Shaping a nanobody against the ribonuclease P protein

The target is the protein component of ribonuclease P from Pseudomonadota, part of the enzyme that trims the 5′ end of precursor tRNAs. The site centres on a strand and the loop that follows it, bordered by a neighbouring strand, a short helix and the end of the C-terminal helix.

Target sequence: MFFYFWHRIKGLPIIQQQQLCFPKKNRLLVPSDFQQVFKTGRRQKGAMFTIICTANALPYARLGLAIAKRYIPSAVARNRVRRIIRESFRHYQSILGAVDIVVITQKHLEDLKSACLHKELNQQWQLLRASLNKRS

Starting nanobody: QVQLQESGGGLVQPGGSLRLSCAASGSVSNILSMGWYRQTPGNQRELVATINSNGNAYYADSLKGRFTISRENAENTVYLQMNSLKPEDTAIYYCKYRRRLSIIRASSYWGQGTQVTVSS

Here is the predicted structure of the unmutated complex.
């Protein structure tokens, strides 16, 4: 059983925009919803992550995570990667629209800097957004 | 092309009930969901409820228990039963129809909106 934690943005300076929230409504909490995305979603492979996506019946995006112990044996490291993915998703969730998304890990990521992980995730979100808007 | 015909709005006293309906006609196919949104002056449209093609309903957290979305058997019509209405529920209620275009893409269609006013 997977548990998804809601996070608030920490340490944002007063001069920043108000922090983005990641409420329960944006989480894939129902196992059957998660499994449906995993089985039938469109896969978008990156170097570090695969993003699996399907249109949903809701007015907002939802995120599920499958962070494999095989690739990231340390529980602390898995939680760090989950936090990075959730933080990245929070910044893009409004422009992705009504999709259910599962992010899976494809390789060992424990030694990579947060900036590297964010860079790939940002590129993947932008590529996904372009695919969502294309007609051809 | 899809046309949405909304009905059931109006003036009602606090504590009262209304039933909104929305019928979709035209080239209605590949229904992903139908639902209801509402808008008050100066604010963006907010979700009230949506129901997918399997009949599973999703509600805004603040509205659970008072509002019920439903579909008639195999019809392209959805209803919103609104009970225990409060002045805060005063808004324009819009029907929204979503059609699946691909695994990841959908298109949306909006009705003209129907006014619900809750006032003593």
């Amino acid at each position: 059983m997977f548990f998804y934690f809601w996070h608030r943005i920490k340490g944002l300076p007063i001069i920043q925009q108000q922090q983005l929230c990641f409420p329960k409504k944006n989480r894939l909490l129902v196992p059957s919803d998660f499994q449906q995305v995993f089985k039938t979603g469109r896969r978008q492979k990156g170097a570090m992550f695969t993003i699996i996506c399907t249109a949903n019946a809701l007015p907002y995006a939802r995120l599920g995570l499958a962070i494999a112990k095989r690739y990231i044996p340390s529980a602390v490291a898995r939680n760090r990667v989950r936090r990075i993915i959730r933080e990245s998703f929070r910044h893009y969730q409004s422009i992705l629209g009504a999709v259910d998304i599962v992010v899976i890990t494809q390789k060992h990521l424990e030694d990579l800097k947060s900036a590297c992980l964010h860079k790939e995730l940002n590129q993947q979100w932008q590529l996904l957004r372009a695919s969502l808007n294309k007609r051809s | 092309q899809v046309q949405l015909q909304e009905s059931g709005g109006g003036l009602v006293q606090p504590g009262g009930s209304l039933r909104l309906s929305c019928a979709a006609s035209g080239s209605v196919s590949n229904i992903l969901s139908m639902g209801w949104y509402r808008q008050t002056p100066g604010n963006q449209r907010e979700l009230v409820a949506t129901i997918n093609s399997n009949g599973n309903a999703y509600y805004a957290d603040s509205l659970k228990g008072r509002f019920t979305i439903s579909r008639e058997n195999a019809e392209n019509t959805v209803y919103l039963q609104m009970n225990s209405l409060k002045p805060e529920d005063t808004a324009i209620y819009y029907c929204k129809y979503r059609r699946r275009l691909s695994i990841i893409r959908a298109s949306s269609y909006w009705g003209q909106g129907t006014q619900v006013t809750v006032s003593s």

All structures and effects on binding described here are computed, not measured. Residues are numbered sequentially along each chain, not by an antibody scheme, and belong to the binder unless marked as the target's.

At the start, CDR3 lies along target Cys53 to Ala55 and reaches the C-terminal helix, while CDR1, CDR2 and the framework meet the stretch from target Ala55 to Pro59. Each mutant is made from, and compared with, the best design so far, called the parent.

The first mutant combines T50W and R105D. Thr50 hydrogen-bonds to the backbone of target Ala57; Arg105 rests against target Leu132, Lys134 and Arg135 and bonds to the Lys134 backbone. Predicted binding is much weaker, and no reliable complex emerges. Tryptophan may crowd the target loop, while aspartate lacks arginine's reach and hydrogen-bond donors.

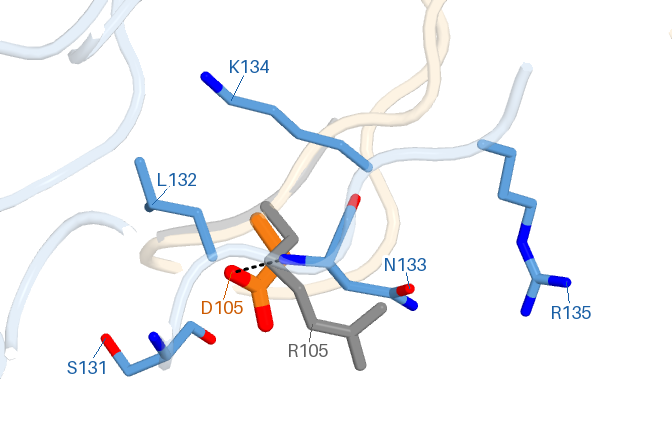
R105D near target Leu132, Lys134 and Arg135, with the old side chain gray, the new one orange and target residues blue. Only one of the repeated predictions is pictured each time, with dashes for its possible hydrogen bonds; some don't hold up in repeat predictions, and the text doesn't count them.

Next come L32A and I103L. Leu32 touches target Ala55 and Asn56, and Ile103 fits against target Gly41, Arg42 and Thr54. The calculation disfavors the pair. Ala32 makes no lasting contact, and Leu103 keeps the backbone hydrogen bonds to target Thr54 and Ala55 but packs only against Arg42. Lost packing at either position could be responsible.

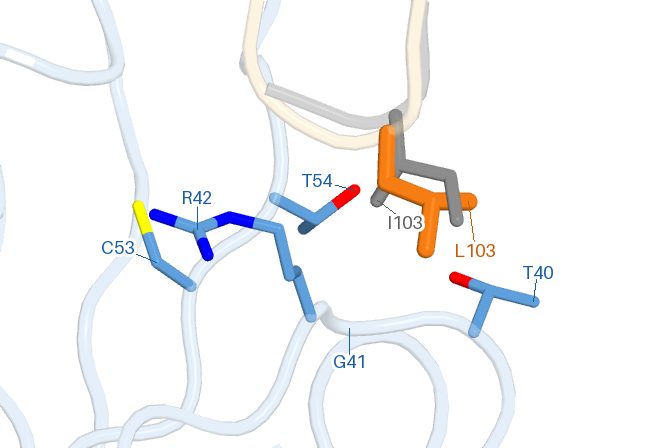
I103L beside target Gly41, Arg42 and Thr54.

L32W enlarges the leucine lying on target Ala55 and Asn56, and N52L replaces an asparagine that grazes target Ala57. Predicted binding is weaker. Both new side chains add contacts along the target loop, but Ile103 loses target Arg42 and its backbone bond to Thr54. Bulk here may pull CDR3 out of place.

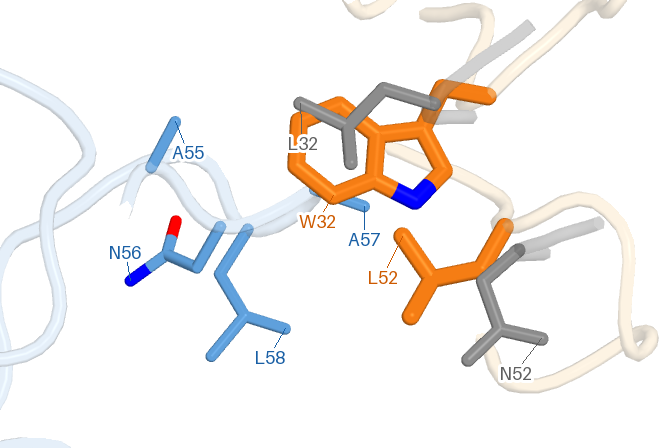
L32W and N52L along target Ala55 to Leu58.

I103L returns with I104F. Ile103 covers target Gly41, Arg42 and Thr54, while Ile104 sits among target Arg42, Cys53, Ser131 and Leu132. This mutant is strongly disfavored by the calculation and cannot be placed with confidence. Both residues remain hydrophobic, so shape is the likely problem.

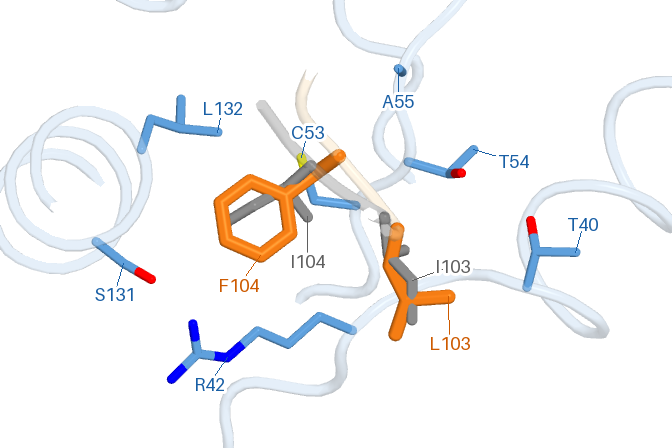
I104F and I103L with target Arg42, Cys53, Thr54 and Leu132.

L101P changes a residue with no stable target contact, and I103F changes the isoleucine against target Gly41, Arg42 and Thr54. Predicted binding is far weaker. There is no trustworthy pose to inspect, but proline could distort CDR3 and phenylalanine may be too large.

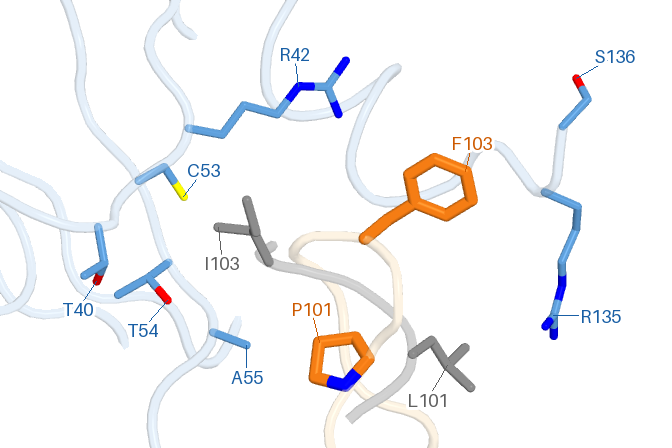
I103F and L101P, laid onto the parent's pose, near target Arg42, Thr54 and Arg135.

Another mutant pairs L32R with R98H. Both old residues meet target Asn56, Leu32 by packing and Arg98 by a hydrogen bond to its backbone. The calculation strongly disfavors the result and finds no convincing arrangement. A charge at a packing position may be costly, although the histidine could also contribute.

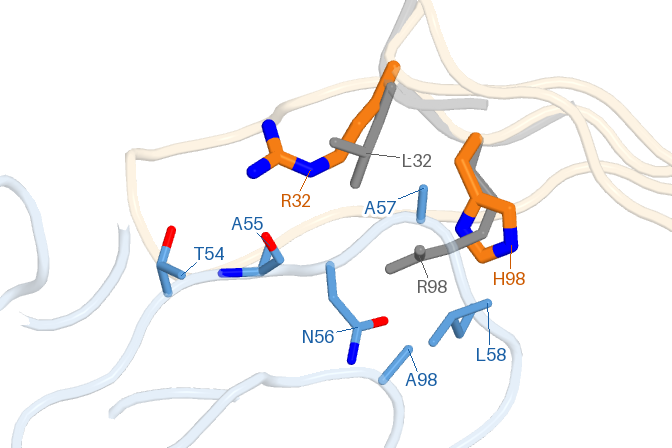
L32R and R98H, laid onto the parent's pose, near target Ala55, Asn56 and Ala57.

S102T alters a serine without a steady partner, and I103V trims one carbon from the side chain against target Gly41, Arg42 and Thr54. Predicted binding is stronger, and this mutant becomes the parent. Val103 retains the same packing partners and backbone bonds, and Thr102 still has no steady partner, so their contacts do not explain the gain. Both are β-branched, which may help hold CDR3 extended beside the target strand.

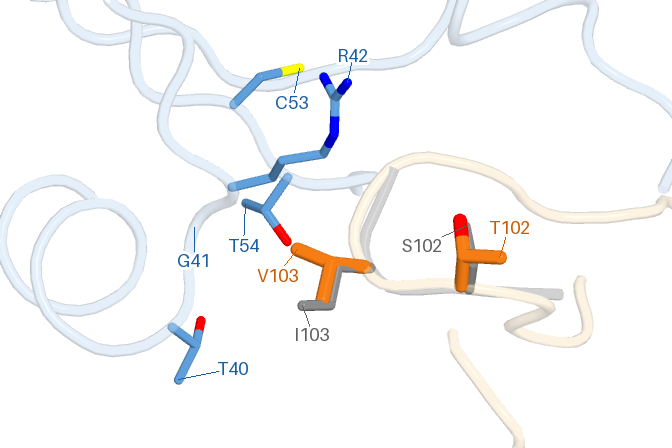
I103V and S102T beside target Thr40 to Arg42, Cys53 and Thr54.

S33T and R98K change the serine touching target Ala57 and the arginine bonded to the backbone of target Asn56. Predicted binding is much weaker. Yet Thr33 keeps its contact, and Lys98 bonds to the target backbone at both Asn56 and Leu58. The contacts leave this loss unexplained.

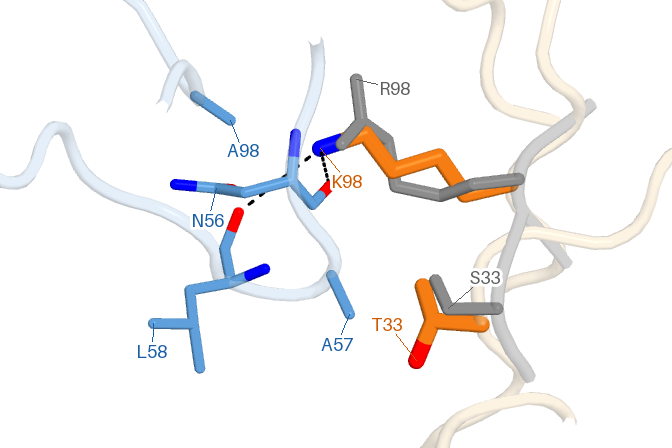
R98K and S33T with target Asn56, Ala57 and Leu58.

I104Y and R105L replace the isoleucine between target Cys53 and Leu132 and the arginine bonded to the backbone of target Lys134. The pair is heavily disfavored by the calculation. Tyr104 hydrogen-bonds to target Arg42 and touches Thr54 but abandons Cys53, Ser131 and Leu132, while Leu105 loses the backbone bond. The ring probably cannot fit where isoleucine sits.

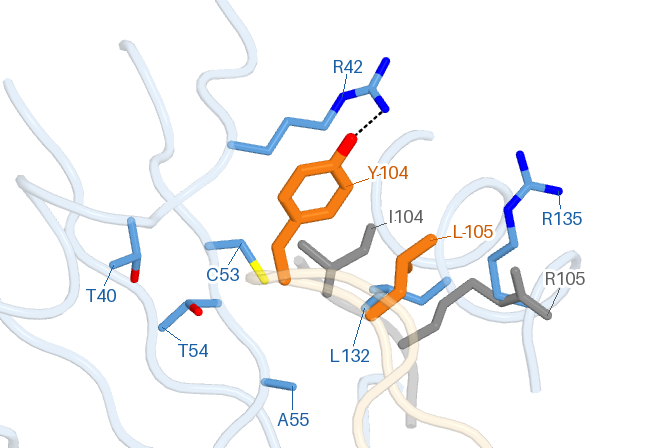
I104Y and R105L among target Arg42, Thr54, Leu132 and Arg135.

N52L, at the fringe of target Ala57, now accompanies R105E, where arginine lies on target Leu132 and Arg135 and bonds to Lys134. Predicted binding is far weaker. Glu105 forms a salt bridge with target Arg135 but loses the other two partners, and Thr50 loses its hydrogen bond. An ion pair with the target's tail seems poor compensation.

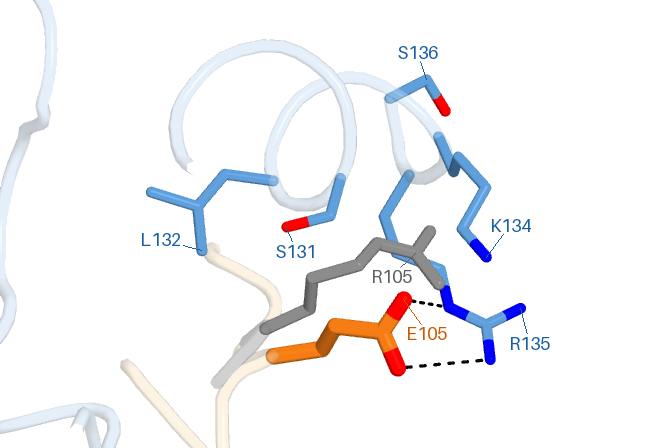
R105E near target Leu132, Lys134 and Arg135.

S33F and T50L both change residues that contact target Ala57. The calculation disfavors them. Phe33 still touches that alanine, but Leu50 moves to target Pro59 and has no hydroxyl to bond to the backbone. Tyr58 also loses its bond to target Asp33. These missing polar contacts plausibly account for the decline.

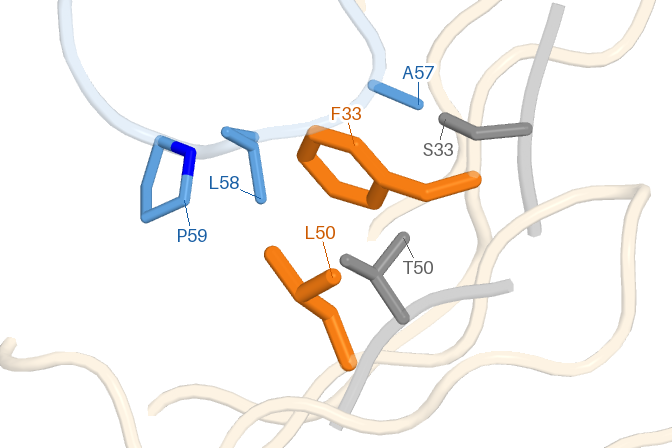
T50L and S33F with target Ala57, Leu58 and Pro59.

Y58I replaces a tyrosine that bonds to target Asp33 and leans on target Leu58; R98S replaces the arginine bonded to target Asn56. Predicted binding is about the same, and the parent stays. Ile58 keeps the leucine contact, while Ser98 only brushes target Ala57. Binder Asn52 and Asn54 now bond to target Asp33, perhaps offsetting the losses.

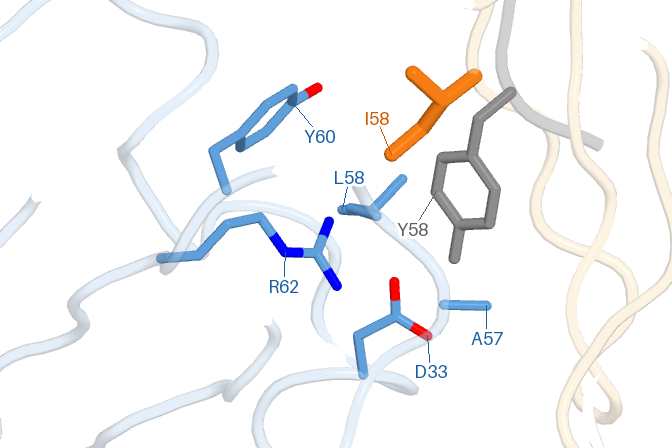
Y58I near target Asp33, Leu58 and Arg62.

S33F, at the contact with target Ala57, is next paired with R100T, where the parent's arginine hydrogen-bonds to target Thr54. The calculation strongly disfavors this mutant and gives no dependable pose. Since Phe33 allows a defined complex alongside T50L, losing Arg100 may add to the damage.

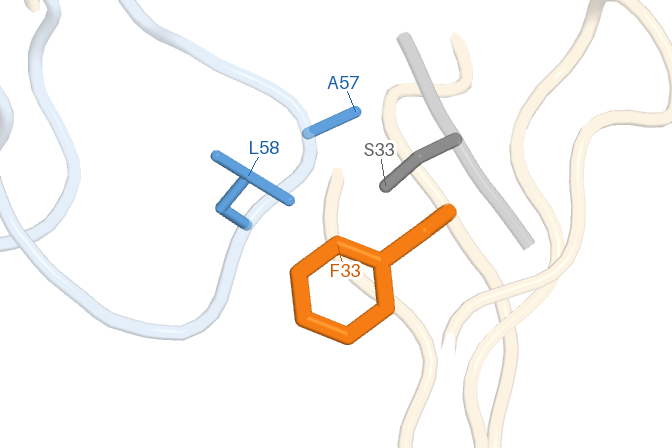
S33F beside target Ala57 and Leu58.

Y58K and R105L change the tyrosine meeting target Asp33 and Leu58 and the arginine meeting target Leu132, Lys134 and Arg135. Predicted binding is weaker. Each new residue keeps only its packing against leucine, and Lys58 approaches target Arg62. Lost hydrogen bonds and repulsion between positive charges are both plausible causes.

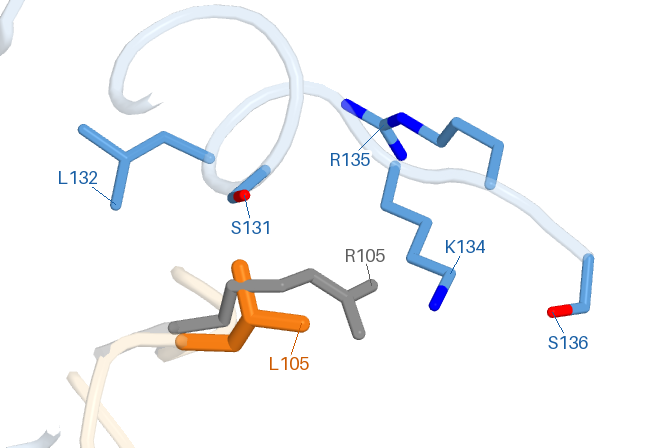
R105L near target Leu132, Lys134 and Arg135.

S33A changes the serine against target Ala57, and N56R changes binder Asn56, which only just reaches target Asp33. The calculation favors this mutant, making it the new parent. Ala33 preserves the packing, and Arg56 forms a salt bridge with target Asp33. The longer, positive side chain is the likeliest source of the gain, though neither change is tested alone.

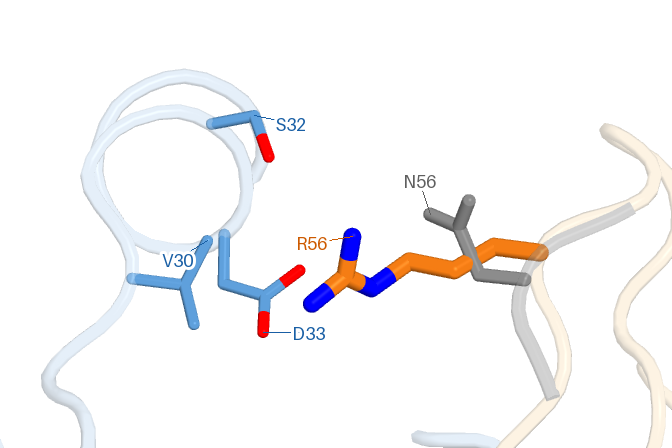
N56R with target Val30, Ser32 and Asp33.

L32I and V103F alter the leucine on target Ala55 and Asn56 and the valine on target Gly41, Arg42 and Thr54. Predicted binding is much weaker. Ile32 trades target Ala55 for Ala57, Phe103 packs against target Thr40 and Arg42, and Arg105 loses its bond to the target backbone. The ring again appears too bulky.

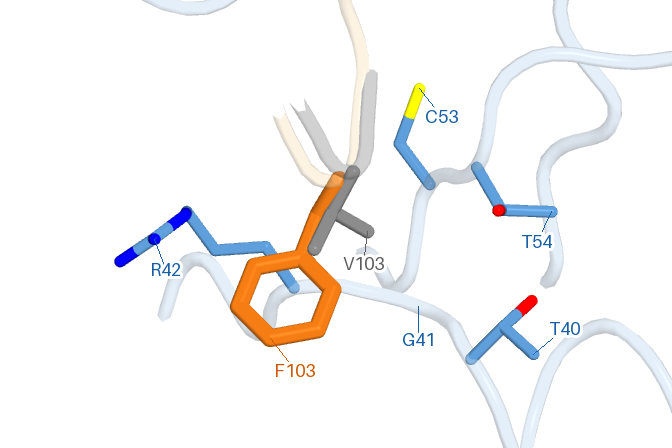
V103F beside target Thr40, Gly41, Arg42 and Thr54.

R98G and R100N replace one arginine bonded to target Asn56 and another that now only skims target Thr54 and Ala55. This mutant is strongly disfavored by the calculation. Asn100 bonds to target Thr40, Thr54 and Ala55, but the binder shifts, taking Leu32 off target Ala55 and Asn56, and Leu47 off target Pro59. Glycine may loosen CDR3, and the new bonds apparently cannot repay the lost fit.

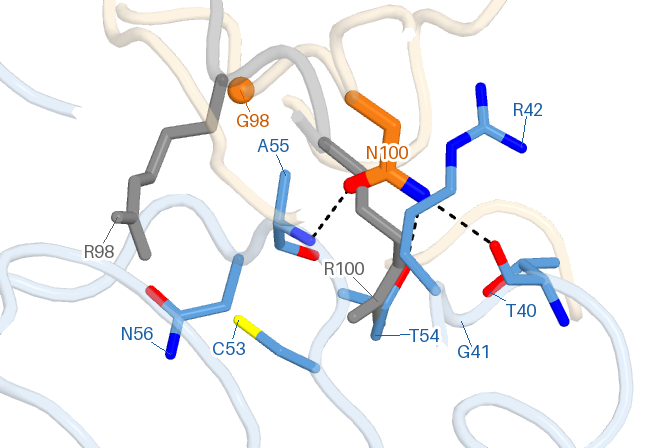
R100N and R98G, with the parent laid onto the new pose, near target Thr40, Thr54, Ala55 and Asn56.

The best design overall carries S33A, N56R, S102T and I103V. Its predicted binding is much stronger than that of the starting nanobody, and its interface is modelled with confidence.

Final sequence: QVQLQESGGGLVQPGGSLRLSCAASGSVSNILAMGWYRQTPGNQRELVATINSNGRAYYADSLKGRFTISRENAENTVYLQMNSLKPEDTAIYYCKYRRRLTVIRASSYWGQGTQVTVSS

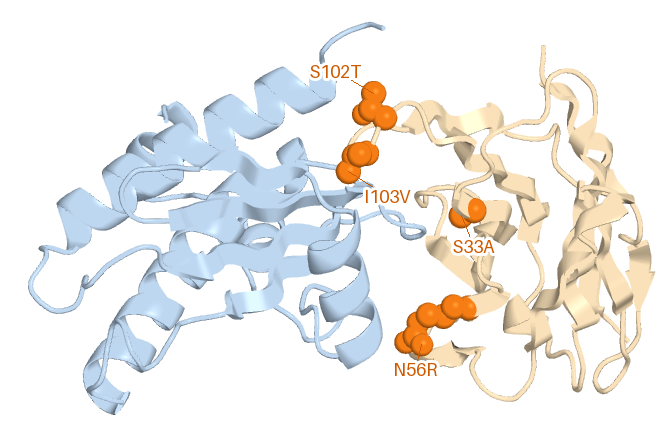
The whole final complex, with the target pale blue, the binder pale orange and the side chains that differ from the start as orange spheres.

Because the changes come in pairs, preferences at single positions are inferences. The predictions favor a CDR3 whose backbone pairs with target Thr54 and Ala55, with compact, β-branched hydrophobic residues at 103 and 104, here valine and isoleucine, and Arg105 reaching the backbone of target Lys134. Along the target loop they favor Leu32, a small residue at 33 and the hydroxyl of Thr50, with framework Tyr37 and Leu47 against target Pro59. Target Asp33 is well served by Arg56 and Tyr58, although Tyr58 and Arg98 can be replaced together with little effect in one mutant.

The predictions disfavor designs with aromatic rings at 103 or 104, bulky residues at 33 or 50, replacements for Leu32, an acid or leucine at 105, or a lysine at 58 near target Arg62. Above all, they favor added contacts that leave the existing packing and backbone hydrogen bonds intact.